Fitting a three-helix minibinder to a DUF3617 domain

The surface covered by the binder is largely oily: neighboring strands of the target present many methionines, with valines, isoleucines and a few aromatics among them. Around this greasy floor lie polar and charged residues, some on helices and some in loops. The target is a DUF3617 domain-containing protein from Sphingomonadales, and the binder is a minibinder of 82 residues. No structure or change in binding described here was measured; all of them were computed.

Target sequence: MIRKLLPIAALAALSACGKADGELNAGNWKTTMKITSFEIPGAPAEMQAAMHERMKLMMTQGQSMEMCMTEAQAKAGVRDFSKNAQQGDCTLDPYEQGGGKMSGTLKCKAGMFGADGMKMDGTYTADKVDMNMAADIQQPSLPGGKATIKMNVVSERTGDCAK

Starting binder sequence: MPEFTEEEKEQLSQVIREARSILESAKGADPDKVATFRLFLQELLENLYEAAEDGPPEERFVFLVILQLFVFVFRLFFRRPD

Predicted complex (target, then binder):
């Protein structure tokens, strides 16, 4: 009586390689942007109240959008934010990223986000990015010549892209 | 057409080009969600033009900054293909 040799279960070589730090997972991503502070220090209180009323939804609920992140975009992830900024005619420098944390200073063409740029800091996993952005903007047309703005950005993978 | 400063015109031209580029590179995106994003950008632009025509200068500044921030943040996550 010949018994069949059971093949040792071929462990398909499971790729033990995880994602590199700062890569994201491809799929559908929801990004929510919320104005957390907007001030014009030289403006009268009535003017500031009127501006906050016009921005009420942006300050209380924020604005959300969903888009498909491709494999190439996910591989770039937060690692390549400085390169991605260059496509928008901005420089993200310094930029430090590692261990689930990132920070940097964004400067763009003159007049965008002010001469001192926008400070950016946040945290990430492969499925979520949460960052705060802040700028002190010099703008001569404003009462007092300046504004301050702070914003929170949360981007989170929700599943696979639609077919 | 409202009279924007030269700096505002350049900023507006740049952000509109970026918004169009983002929408063109939205491969695989849900058409309804892309349409919602387009509608939001259109509403911001309408607010900007209304502020430039009839509002105080600080209102057009606010909407221009918000538009630039929203478009820029999106560019960070959704890099244009080479």
């Amino acid at each position: 009586m010949i018994r069949k040799l059971l093949p040792i279960a071929a462990l398909a070589a499971l790729s033990a390689c995880g994602k590199a730090d700062g890569e994201l997972n491809a799929g559908n991503w929801k990004t929510t942007m919320k104005i957390t502070s907007f001030e014009i220090p030289g403006a009268p209180a009535e003017m500031q109240a009127a501006m906050h009323e016009r921005m009420k939804l942006m300050m209380t609920q924020g604005q959300s959008m969903e888009m498909c992140m491709t494999e190439a975009q996910a591989k770039a992830g937060v690692r390549d934010f400085s390169k991605n900024a260059q496509q928008g005619d901005c420089t993200l420098d310094p930029y430090e990223q590692g261990g689930g944390k990132m920070s940097g200073t964004l400067k763009c063409k003159a007049g965008m986000f002010g001469a001192d740029g926008m400070k950016m800091d946040g945290t990430y996993t492969a499925d979520k990015v949460d960052m705060n952005m802040a700028a002190d903007i010099q703008q001569p047309s404003l009462p007092g010549g300046k504004a301050t703005i702070k914003m929170n950005v949360v981007s989170e993978r929700t599943g696979d892209c639609a077919k | 057409m409202p009279e924007f400063t030269e700096e505002e015109k350049e900023q507006l031209s740049q952000v509109i080009r970026e918004a169009r580029s983002i929408l063109e590179s939205a491969k695989g995106a849900d058409p309804d969600k892309v349409a919602t994003f387009r509608l939001f950008l259109q509403e911001l632009l309408e607010n900007l033009y209304e502020a430039a025509e009839d509002g105080p200068p600080e209102e057009r500044f606010v909407f221009l900054v918000i538009l630039q921030l929203f478009v820029f943040v999106f560019r960070l996550f959704f890099r244009r293909p080479d």

The binder's third helix lay along the greasy floor, while its first two helices and its C-terminal tail met the surroundings. Each variant below was built on the incumbent, the best design so far, and compared with it.

The first variant carried the changes T36R, L69T and F70K. Together they were computed to be unfavorable, so the starting design remained the incumbent. On helix 3, L69 had rested on the target's F113, M118, I149 and M151; T69 kept only I149 and M151. Next to it, F70 had touched target M33 and Q63, and K70 exchanged M33 for I35 while gaining a hydrogen bond to Q63. R36, on helix 2, found no lasting partner. A likely reason is that threonine and lysine are poorer company than leucine and phenylalanine for oily side chains.

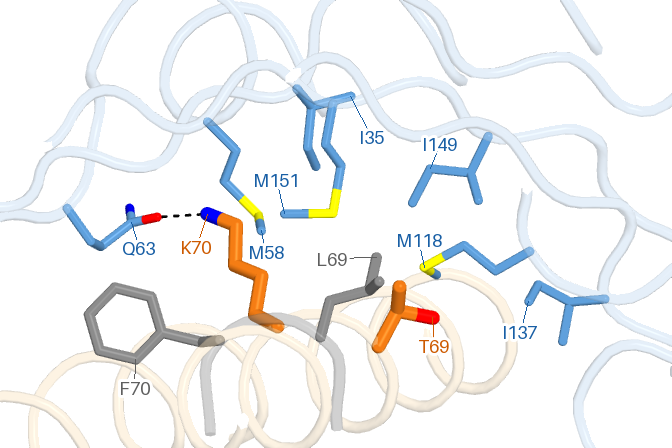
Close-up of L69T and F70K, with the old side chains gray, the new ones orange and target residues including I35, Q63, M118, I149 and M151 blue. In every panel, a dashed line is a polar contact in that particular model; the description keeps to bonds found in a majority of the models.

L48N and L69T came next, and this pair too was computed to be unfavorable; the incumbent was kept. Binder residue 48, on helix 2, met nothing on the target before or after. T69 touched target M33 and M151, whereas L69 had covered F113, M118, I149 and M151. The smaller, more polar threonine probably filled this greasy spot less well, though L48N may also have contributed.

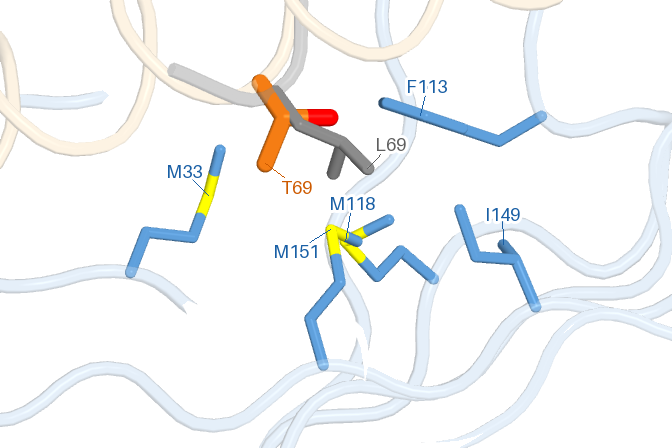
Close-up of L69T beside target residues M33, F113, M118, I149 and M151.

Another variant combined S25A, T36R and N47E. It was computed to be favorable and became the new incumbent. On helix 2, N47 had made only marginal contact with the target's R54, while E47 formed a salt bridge with it, a natural match of opposite charges. R36 merely grazed target M65, and residue 25, on helix 1, touched nothing in either form. The salt bridge is the clearest new contact, but the three changes were not separated.

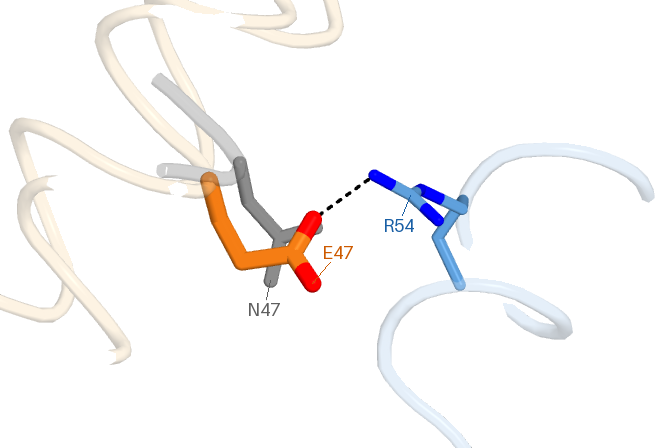
Close-up of N47E beside target residue R54.

With V73L and F74Y, both on helix 3, the result was computed to be strongly unfavorable, and the incumbent stood. V73 had lain between target M33 and V153, but L73 kept only V153. F74 had touched the target's T31, M65 and M67; Y74 held on to M67 alone. Tyrosine's added hydroxyl may have suited the methionines less than plain phenylalanine did.

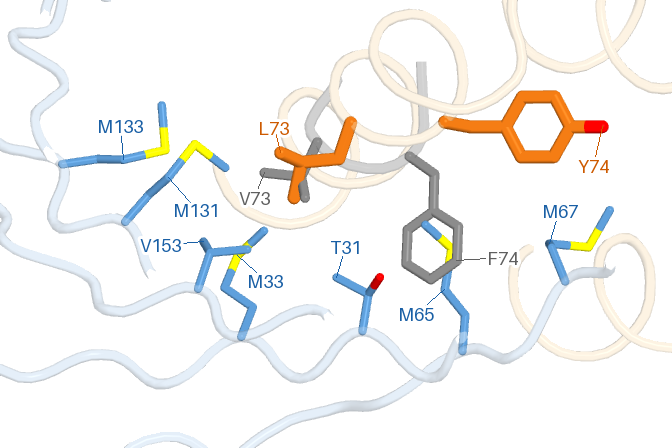
Close-up of V73L and F74Y, with target residues including T31, M33, M65, M67 and V153.

The changes E18F, F72Y and L76S were then made together. They were computed to be strongly unfavorable, leaving the incumbent in place. Before the change, E18 on helix 1 lay by target G88, F72 on helix 3 sat among A85, C90 and L106, and L76 met F81 and A85 while its backbone hydrogen-bonded to N84. None of the three new side chains could be placed reliably in the model, so their contacts are unknown. Adding polar groups at 72 and 76, where the neighbors are mostly oily, may have been costly.

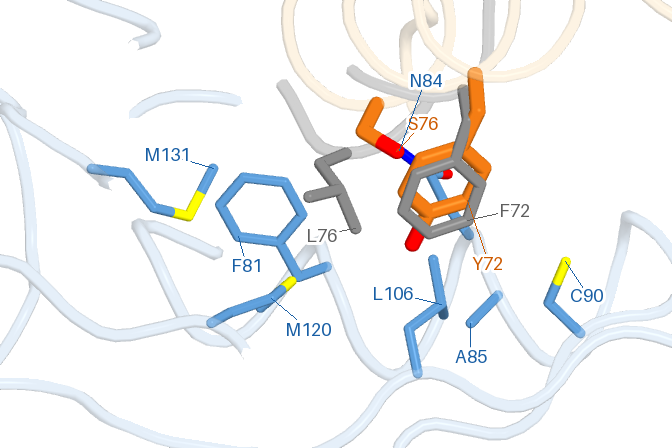
Close-up of F72Y and L76S around target residues F81, N84, A85, C90 and L106.

The next variant held I66M, V73I and R80E. As a set they were computed to be unfavorable, and the incumbent did not change. M66, on helix 3, actually reached more of the target than I66 had: M33, I35, Q63 and M151 rather than I35 and M55. I73, however, lost M33 and kept V153, and in the C-terminal loop the hydrogen bond from R80's backbone to target Q87 disappeared. One plausible reading is that the slightly larger isoleucine fitted less neatly than valine at 73.

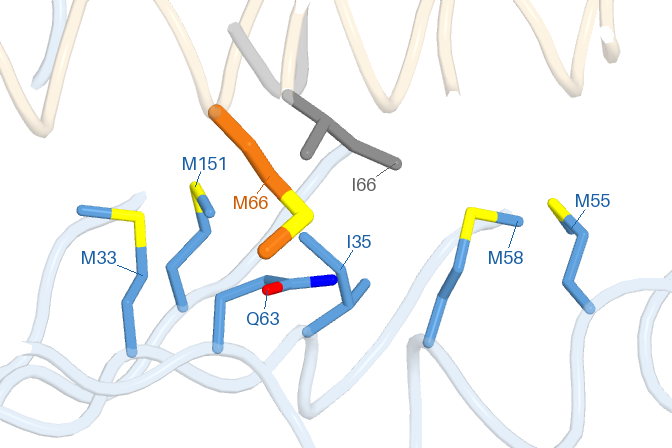
Close-up of I66M, with target residues including M33, I35, M55, Q63 and M151.

S21Q and V65I were tried as a pair. They were computed to be favorable, and the variant replaced the incumbent. Residue 21, on helix 1, had no lasting target contact in either form. On helix 3, I65 touched the same target residue as V65, I137. The extra carbon of isoleucine may have filled the greasy space there a little better, but the listed contacts hardly explain the gain.

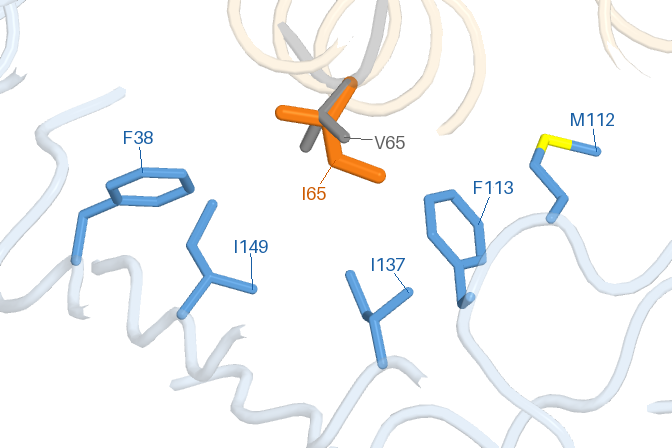
Close-up of V65I near target residues F38, M112, F113, I137 and I149.

After that came L69K and P81N. This variant was computed to be strongly unfavorable, so it was set aside. K69 gained hydrogen bonds to the target's backbone at G111 and M112 and touched M112, F113 and I137, but it gave up M118 and M151. N81, in the loop, gained a hydrogen bond to target Q73. The whole binder also shifted on the surface. A charged lysine in an oily setting probably cost more than the new hydrogen bonds returned.

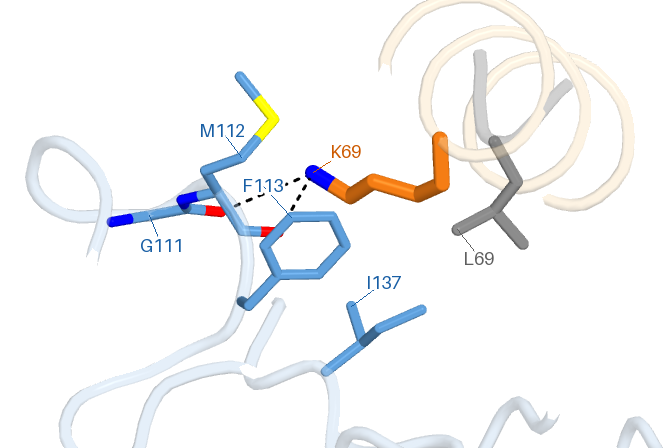
Close-up of L69K near target residues G111, M112, F113 and I137, with the old binder laid onto the new pose.

A26M, F37V and L69F formed another variant. It was computed to be unfavorable, and the incumbent was retained. M26, at the end of helix 1, still met target M67. F37, on helix 2, had covered target M65 and M67, but V37 made only fleeting contact with M65. F69 reached M33, M133, M151 and V153, yet lost F113 and M118. Valine's smaller side chain may have left the methionines near 37 less well covered.

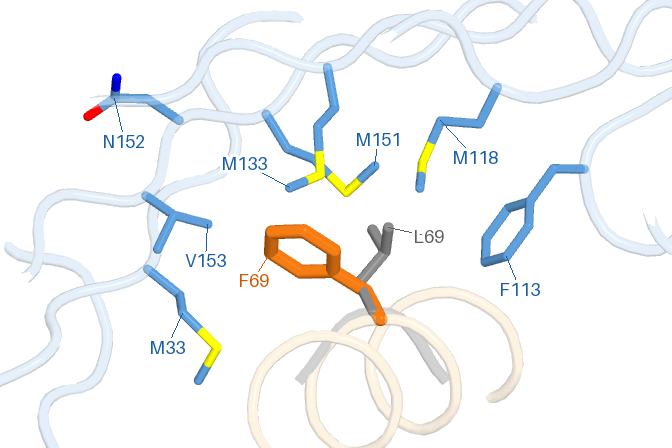
Close-up of L69F, with target residues including M33, F113, M118, M133, M151 and V153.

Next, F61M was paired with R80P. The outcome was computed to be strongly unfavorable, and the incumbent carried on. F61, on helix 3, had touched the target's F38, I137, Q139, L142 and A147; M61 kept just Q139 and L142. P80 lost a slight contact with target Q87, and the binder's pose moved. Losing the broad aromatic ring at 61 is a reasonable suspect, though R80P was not tested apart from it.

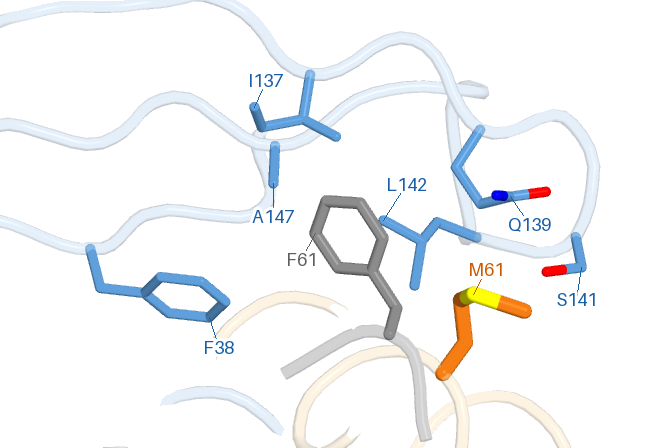
Close-up of F61M among target residues F38, I137, Q139, L142 and A147.

A variant with A29Y, L69T and F78L was computed to be strongly unfavorable, and it was not adopted. Y29, in a loop, kept the target's C68 and added M67. T69 held M118, I149 and M151 but lost F113. At the end of helix 3, F78 had spanned target M67, C68, M69 and Q73, while L78 met only M67. The smaller side chains at 69 and 78 probably left oily surface less well covered.

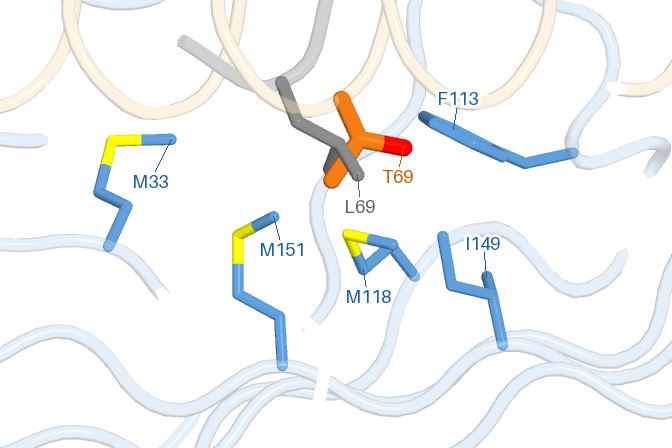
Close-up of L69T, with target residues M33, F113, M118, I149 and M151.

R79Y and R80K altered the C-terminal loop. The pair was computed to be strongly unfavorable, so the incumbent stayed. R79 had rested against target N84 and Q87, and Y79 kept only Q87; K80 lost R80's faint contact with Q87. Farther away, F37 lost M67 and F77 lost L24. These losses look modest beside so large a predicted drop, and the contacts do not fully account for it.

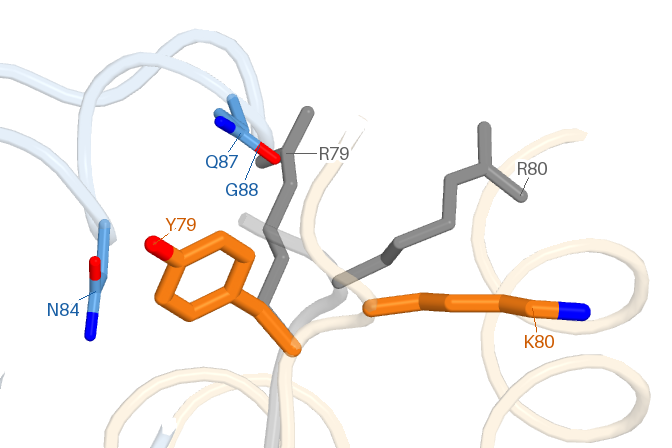
Close-up of R79Y and R80K near target residues N84, Q87 and G88.

In the next variant, F37Q, F70K and V71I appeared together. They were computed to be strongly unfavorable, and the incumbent was unchanged. Q37 lost both target M65 and M67. K70 kept M33 and gained a hydrogen bond to Q63, but lost M65. Residue 71 faced no target partner either way. Replacing two phenylalanines with polar or charged side chains probably weakened the greasy contact.

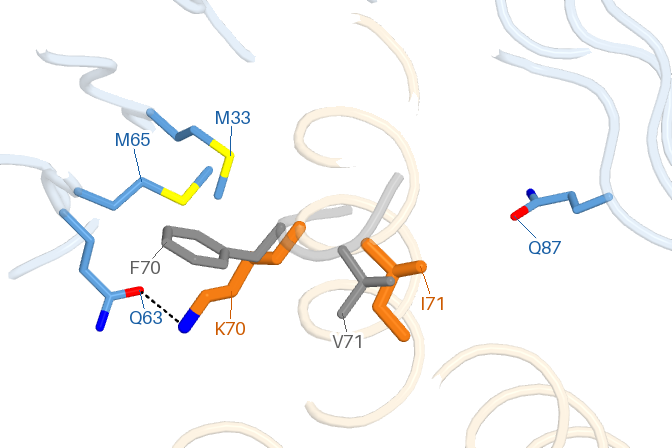
Close-up of F70K and V71I, with target residues M33, Q63, M65 and Q87.

F37Q returned, this time with F61M. Once more the result was computed to be strongly unfavorable, and the incumbent held. Q37 kept target M65 but not M67, and M61 kept only Q139 of F61's five partners. The pose shifted, and the salt bridge between E47 and target R54 was lost. Giving up two aromatic rings likely reduced the oily contact, although their shares cannot be divided.

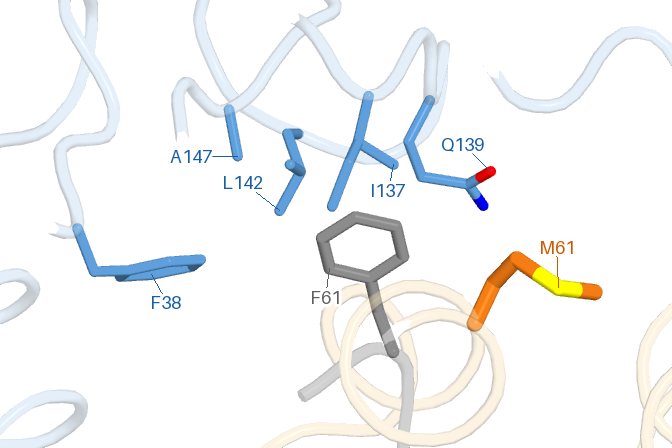
Close-up of F61M among target residues F38, I137, Q139, L142 and A147.

I16E was also joined to F37Q. The pair was computed to be strongly unfavorable, and the incumbent remained. Residue 16, on helix 1, had no target partner before or after, and Q37 still touched both M65 and M67. The contacts therefore leave most of this result unexplained. Glutamine's polarity may have suited the two methionines poorly, but I16E could equally be involved.

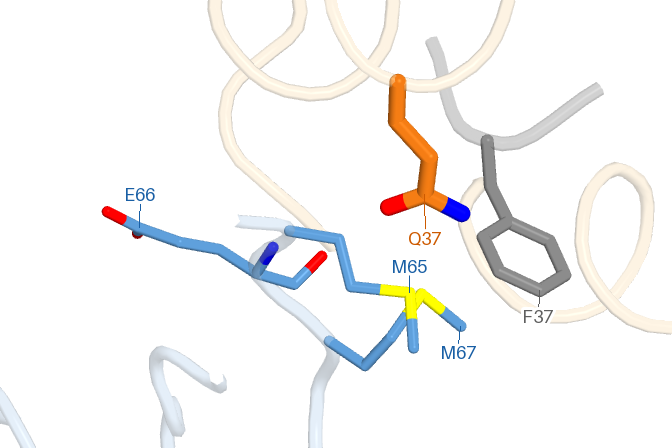
Close-up of F37Q beside target residues M65, E66 and M67.

P57N and I65W were next, and they were computed to be strongly unfavorable; the incumbent was not replaced. W65 gained contacts with the target's F113 and I149, kept I137, and hydrogen-bonded to the backbone of M112. Meanwhile N57, on helix 3, nearly lost S141, and F61 lost F38. Tryptophan may simply have been too bulky here, disturbing its neighbors despite its own added contacts.

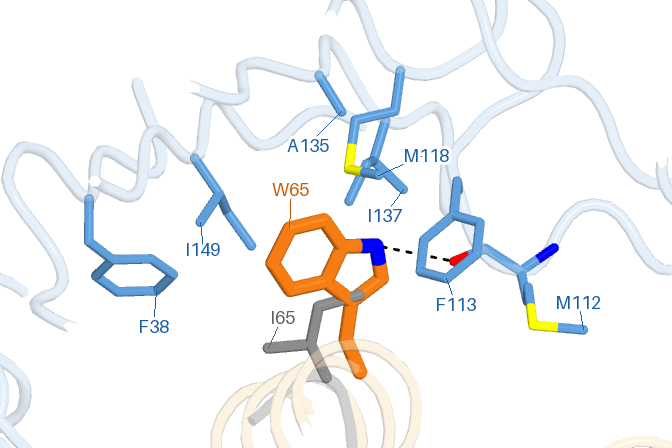
Close-up of I65W, with target residues including F38, M112, F113, I137 and I149.

The variant with K33E, F72I and F78L was computed to be strongly unfavorable, and the incumbent was kept. K33, on helix 2, had lain by target N28 and E66; E33 instead met M67 and hydrogen-bonded to the backbone of C68. I72 kept F113 but lost L106 and M133, and L78 kept only M67. The pose shifted as well. Placing a negative charge near the target's E66 was probably unhelpful, but the three changes cannot be told apart.

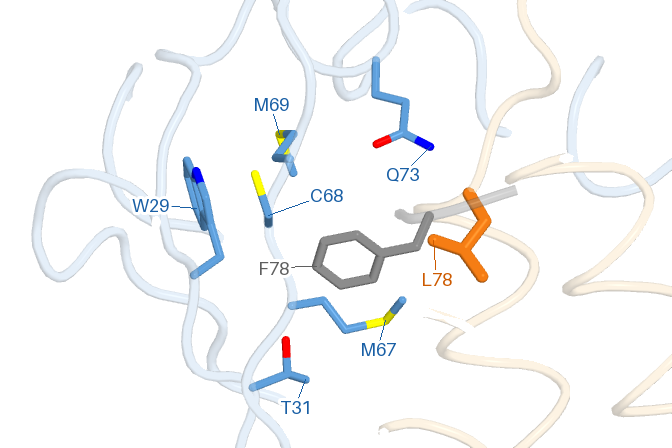
Close-up of F78L, with target residues including M67, C68, M69 and Q73.

The best design overall was therefore the variant that added S21Q and V65I to S25A, T36R and N47E. It was computed to be favorable relative to the starting design.

Final binder sequence: MPEFTEEEKEQLSQVIREARQILEAAKGADPDKVARFRLFLQELLEELYEAAEDGPPEERFVFLIILQLFVFVFRLFFRRPD

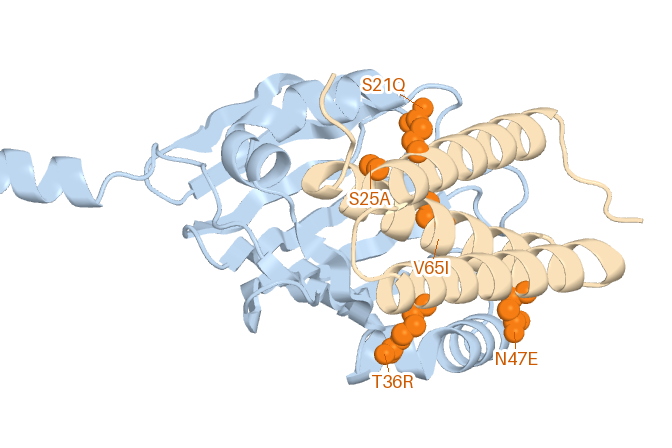
The whole final complex, with the target pale blue, the binder pale orange and the side chains that differ from the start shown as orange spheres.

What this target wants, as far as the predictions favor anything, is a mostly oily helix 3 laid over its methionine-rich strands. Phenylalanine was favored at binder positions 61, 70, 72, 74 and 78, leucine at 69 and 76, and valine at 73. At 69, threonine, lysine and phenylalanine all appeared in losing variants, which points to a side chain that is greasy but of moderate size. At 65, isoleucine appeared in a favorable pair and tryptophan in an unfavorable one, so modest bulk seems the safer choice.

On helix 2, phenylalanine at 37 was favored over valine or glutamine for covering target M65 and M67. Glutamate at 47 suits the target's R54, and lysine at 33 suits E66. In the tail, the arginines at 79 and 80 were best left alone, although the contacts there explain little.

The predictions advise against polar or charged replacements on the greasy face, trimmed aromatics and needless bulk. New hydrogen bonds did not rescue such changes. Every variant combined several changes, so these are leanings, not proofs, and testing the changes singly would show which of them matter.